The starting design is a 114-residue nanobody against the tRNA(adenine(34)) deaminase of Spiroplasma clarkii.

Target sequence: MNSEILQKIILEIKKCNKSKDVPVAAILVDKNNKIVAVGKNNRERKKCILGHAEIKVINKIFKKTKSKNLAEYKMYVSLKPCLLCIAAIEQSHITEVHYFLENIKCDYWRFKTKINFFKETDGTGILEKELKLFFKNLRNKM

Starting nanobody: QVQLVESGGGLVQAGGSLRLSCAASGSLSNFIYMGWYRQAPGKQRELVAAIDSDGSINYADSVKGRFTLSRDNAKNTVYLQMNSLKPEDTAVYYCNVLIRNQYWGQGTQVTVSS

Every structure and binding change here is computed, not measured. Residues are numbered sequentially along each chain, with no antibody numbering scheme.

The nanobody sits across two stretches of the target. On the target's N-terminal helix, binder I32 touches I10 and K14, binder Y37 meets S3, and binder L98 lies against Q7, I10 and L11. Binder Y33 and N96 both hydrogen-bond to target Q7. At the second stretch, binder Y33, L47, A50 and N58 cover the region from target G123 to I126, while D52, D54 and S56 of CDR2 gather around target K129. Each mutant is made from the parent, meaning the best design so far, and all edits are to the binder.

Binder N58 rests on target T124 and hydrogen-bonds to its backbone, while N101 in CDR3 has no steady target contact. Before N58H/N101R goes on an order sheet, does it hurt binding?

Prediction: Yes, binding suffers, and the parent stays. The mutant cannot be placed reliably on the target. Histidine may fit poorly against the T124 backbone, but this pair does not separate the two edits.

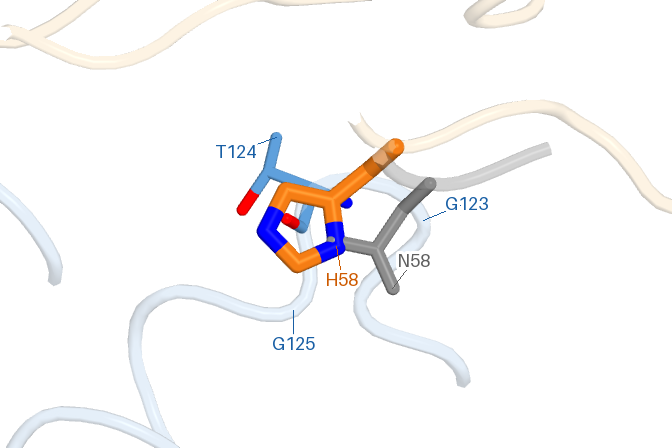
N58H near target G123, T124 and G125, with the old side chain gray, the new one orange and target residues blue. Throughout, dashed lines are the polar contacts of just the one model drawn; the text goes by what most predictions agree on, which may be fewer bonds.

Binder S56 hydrogen-bonds to target K129, close to where binder N58 holds T124. Does S56G/N58H weaken or strengthen binding?

Prediction: It weakens binding and is set aside. Its position on the target is uncertain. Suspicion falls on N58H, shared with the previous mutant, although glycine also removes the hydroxyl at position 56.

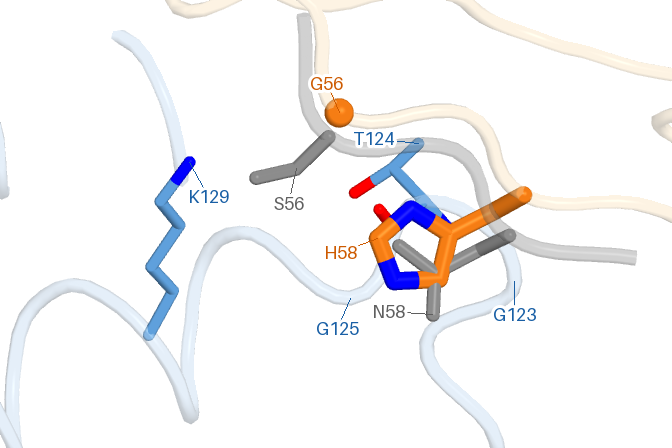
S56G/N58H with target G123, T124, G125 and K129.

Binder D52 touches target I126 and forms a salt bridge with K129, the partner of binder S56. Is D52Y/S56Y likely to hurt the interaction?

Prediction: Yes, badly, so neither edit is kept. No dependable pose emerges. Losing a negative charge beside the lysine could be responsible, as could crowding two aromatic rings into a short loop.

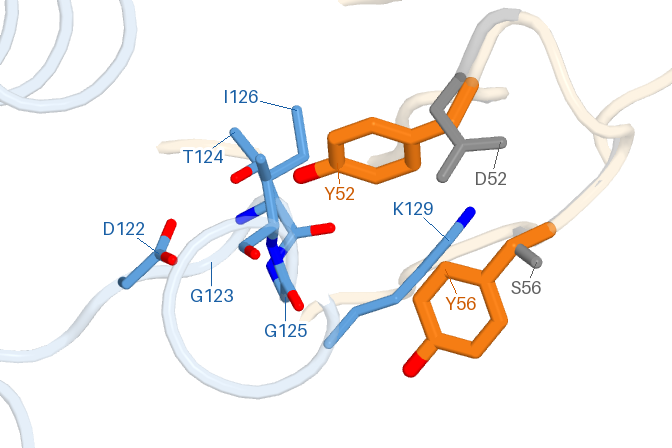
D52Y/S56Y laid onto the parent's pose, with target D122 through I126 and K129.

Binder S56 and N96 hydrogen-bond to target K129 and Q7, respectively. Before S56M/N96T is ordered, should we expect it to hurt binding?

Prediction: No, it helps greatly, and this mutant becomes the parent. M56 lies along target G125, I126 and K129, T96 makes no steady contact, and binder D52 no longer touches I126. Methionine's flexible, nonpolar chain plausibly covers this surface better than serine does, but either edit could supply the gain.

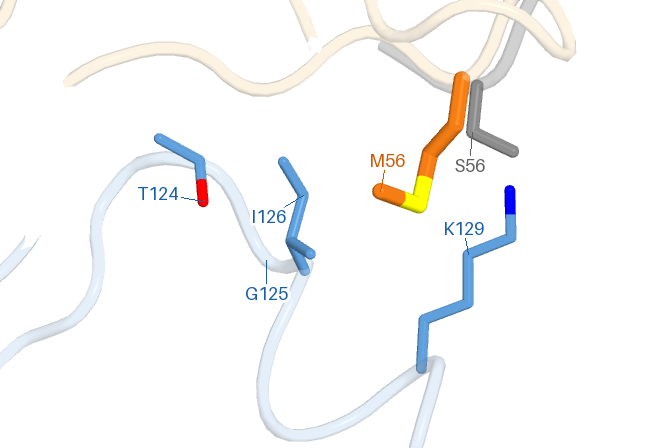
S56M with target T124, G125, I126 and K129.

Binder D54 in CDR2 forms a salt bridge with target K129. Does D54N weaken or strengthen binding?

Prediction: It weakens binding sharply and is dropped. The complex no longer has a trustworthy arrangement. Asparagine is nearly the size and shape of aspartate but is neutral, which suggests that the charge itself matters here.

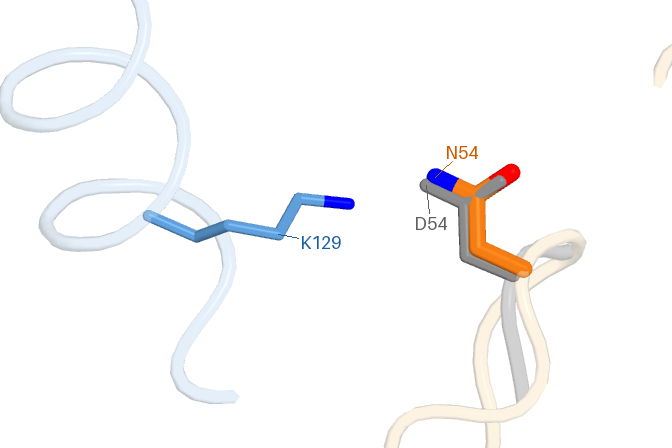
D54N beside target K129.

In CDR2, binder A50 sits against target T124, and binder D52 pairs with K129. Could you say whether A50L/D52Y is likely to hurt the interaction?

Prediction: Yes, it likely hurts a great deal, and the parent stands. The new contacts cannot be read with confidence. Leucine may be too large for the space beside T124, and D52Y again removes a charge, so there are two possible causes.

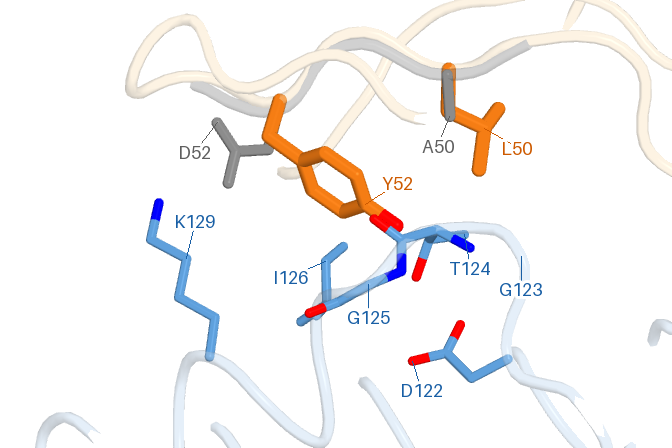
A50L/D52Y overlaid on the parent's pose, with target D122 through I126 and K129.

In the current parent, I32 of CDR1 touches target K14. Before I32Y joins the order sheet, does it hurt binding?

Prediction: Yes, binding suffers, and isoleucine stays. Y32 reaches target I10 and L11 as well as K14, and binder Y33 gains contact with I10. These contacts do not explain the loss, and they show that touching more of the target need not improve predicted binding.

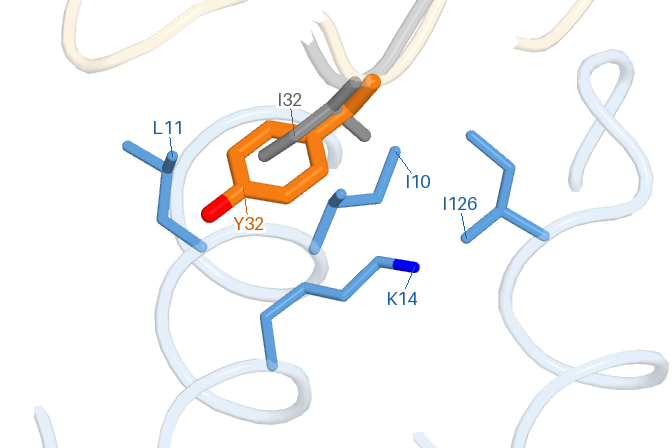
I32Y with target I10, L11, K14 and I126.

Binder I32 leans on target K14, while binder D54 pairs with K129. Does I32T/D54G weaken or strengthen binding?

Prediction: It weakens binding greatly, leaving the parent unchanged. The mutant has no well-defined placement. Given D54N, losing the carboxylate is probably enough to account for this, and the effect of threonine remains unknown.

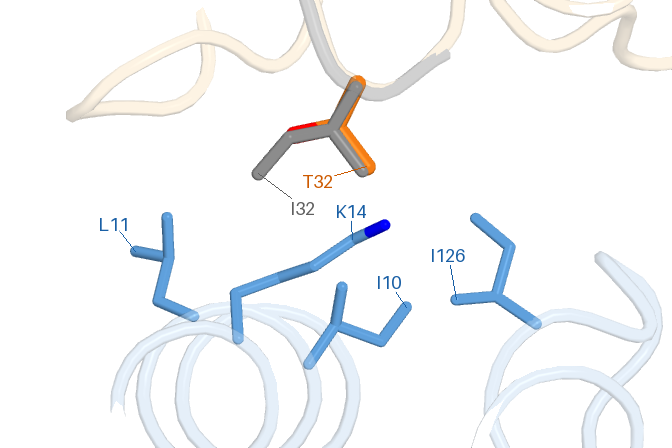
I32T laid onto the parent's pose, with target I10, L11, K14 and I126.

Binder N101 in CDR3 makes no lasting contact with the target. Is N101R alone likely to hurt the interaction?

Prediction: No, it should help, and it is carried into the parent. R101 makes no lasting contact either, so the contacts offer no explanation. The result does suggest that N58H caused the earlier loss with N58H/N101R, though the parent was different then.

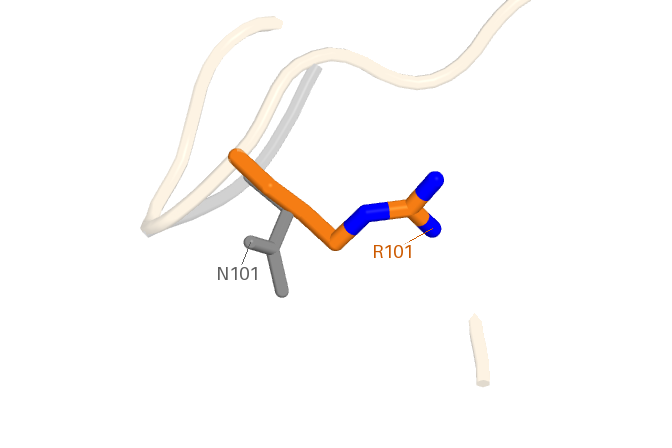
N101R, with no target residue close enough to be drawn.

Binder T96 has no steady partner on the target, and T96N restores the starting residue. Before it is ordered, does it hurt binding?

Prediction: Yes, binding suffers, so the parent keeps threonine. N96 regains its hydrogen bond to target Q7 and binder Q102 forms one too, while binder Y33 stops resting against Q7. The new bonds may not repay the cost of stripping water from polar groups and losing that packing. This reversal suggests that N96T contributed to the gain from S56M/N96T.

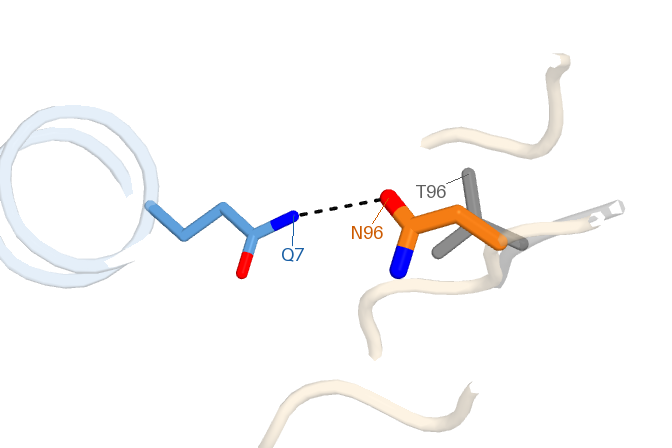
T96N beside target Q7.

Binder A50 touches target T124, and Q102 in CDR3 lies against target Q7. Does A50H/Q102Y weaken or strengthen binding?

Prediction: It weakens binding severely and is discarded. No reliable pose is found. Both mutants that enlarge A50 fare badly, consistent with a tight space at T124, but each carries a second edit.

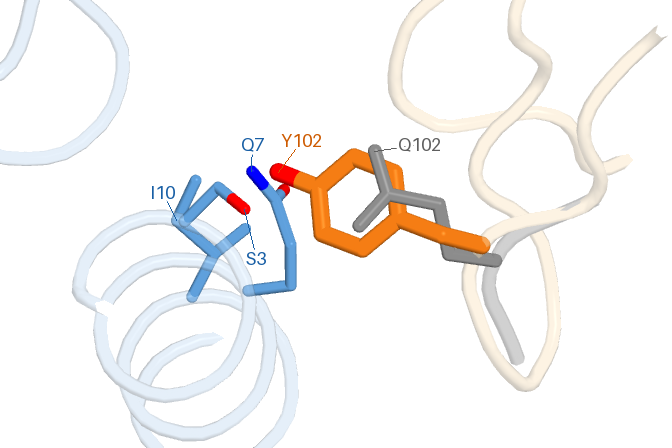
Q102Y overlaid on the parent's pose, with target S3, Q7 and I10.

Binder D54 offers its charge to target K129, while binder Q102 contacts Q7. Could you tell me whether D54W/Q102L is likely to hurt the interaction?

Prediction: Yes, very much, and the parent is retained. How this mutant would sit is unclear. The loss fits the other replacements that remove the charge of D54, so it says little about leucine at 102.

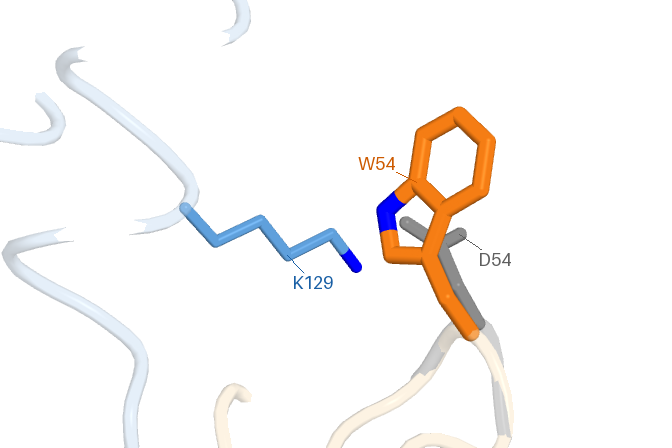
D54W beside target K129.

Binder D52 is the other acidic partner of target K129, and binder Q102 still meets Q7. Before D52W/Q102Y goes on the sheet, does it hurt binding?

Prediction: Yes, binding suffers heavily, and neither edit is kept. The pose is too uncertain to interpret. Trading aspartate for a bulky neutral ring is a plausible cause, although Q102Y, also present in an earlier large loss, may contribute.

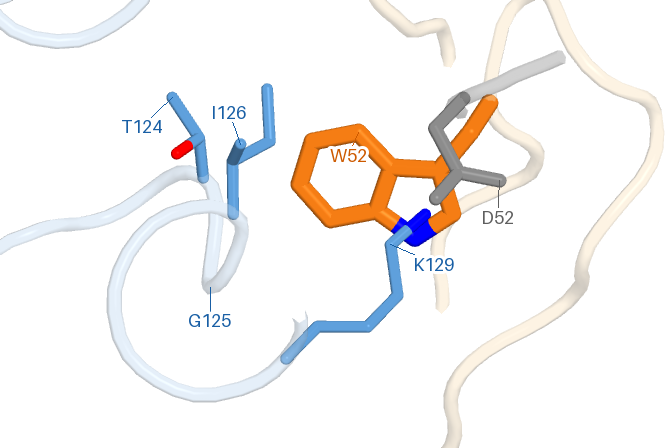
D52W with target T124, G125, I126 and K129.

Binder D52 and D54 both form salt bridges with target K129. Does D52S/D54E weaken or strengthen binding?

Prediction: It weakens binding greatly, so both aspartates stay. Neither S52 nor E54 holds a steady contact with the target. Glutamate keeps the charge but is longer, which suggests that K129 needs both acids, their precise placement, or the two together.

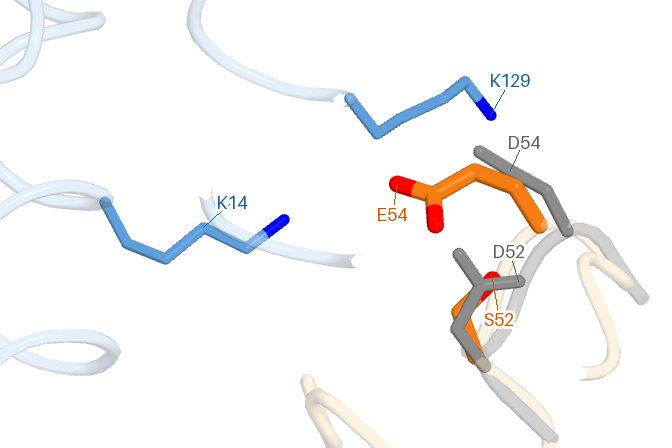
D52S/D54E with target K14 and K129.

In CDR3, binder T96 lacks a steady contact and Q102 rests on target Q7. Is T96L/Q102P likely to hurt the interaction?

Prediction: No, it should help, and both edits are kept. L96 only grazes target Q7, while P102 maintains the contact with it. Nonpolar side chains may suit this spot, and proline may stiffen the loop, but neither edit can be credited separately.

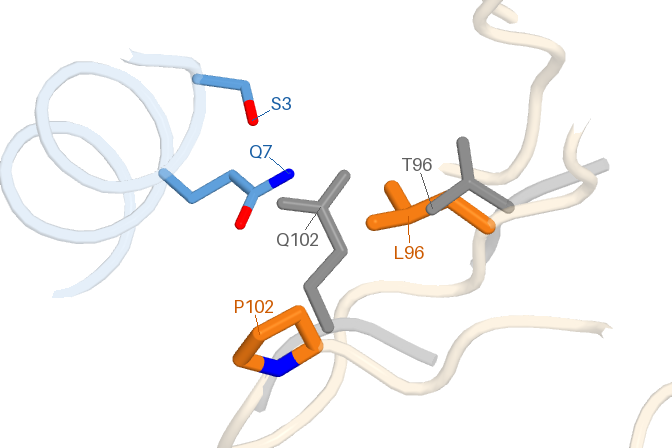
T96L/Q102P with target S3 and Q7.

The best design overall is S56M/N96L/N101R/Q102P relative to the start. It is predicted to bind far better than the starting nanobody, and its interface is modelled with confidence.

Final nanobody: QVQLVESGGGLVQAGGSLRLSCAASGSLSNFIYMGWYRQAPGKQRELVAAIDSDGMINYADSVKGRFTLSRDNAKNTVYLQMNSLKPEDTAVYYCLVLIRRPYWGQGTQVTVSS

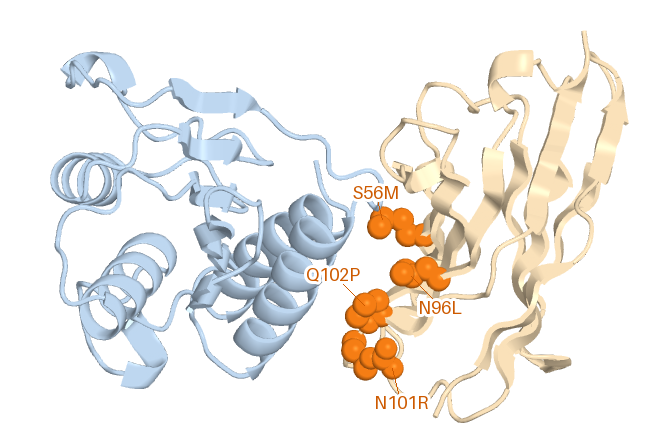
The final complex, with the target pale blue, the binder pale orange and the side chains that differ from the start as orange spheres.

The predictions favor, most clearly, a binder that meets target K129 with aspartates at 52 and 54. The evidence is most direct for D54, since D52 changes only alongside other residues. Nearby, the favored design lays M56 over target G125, I126 and K129, and surrounds target T124 with Y33, L47, a small A50 and N58.

On the target's N-terminal helix, the predictions prefer isoleucine to tyrosine at binder position 32, against K14. Near target Q7 they favor threonine over asparagine at binder position 96, and better still leucine there together with proline at 102. Arginine at 101 helps without a steady contact. Binder L98 covers target Q7, I10 and L11, binder Y37 touches S3, and binder Q44 hydrogen-bonds to the backbone of target M1, though no mutant tests these three positions.

The predictions argue against neutralizing either aspartate and, less directly, against bulky residues at 50 and 52, histidine at 58 and tyrosine at 102. They also caution against choosing an edit merely because it adds contacts or hydrogen bonds.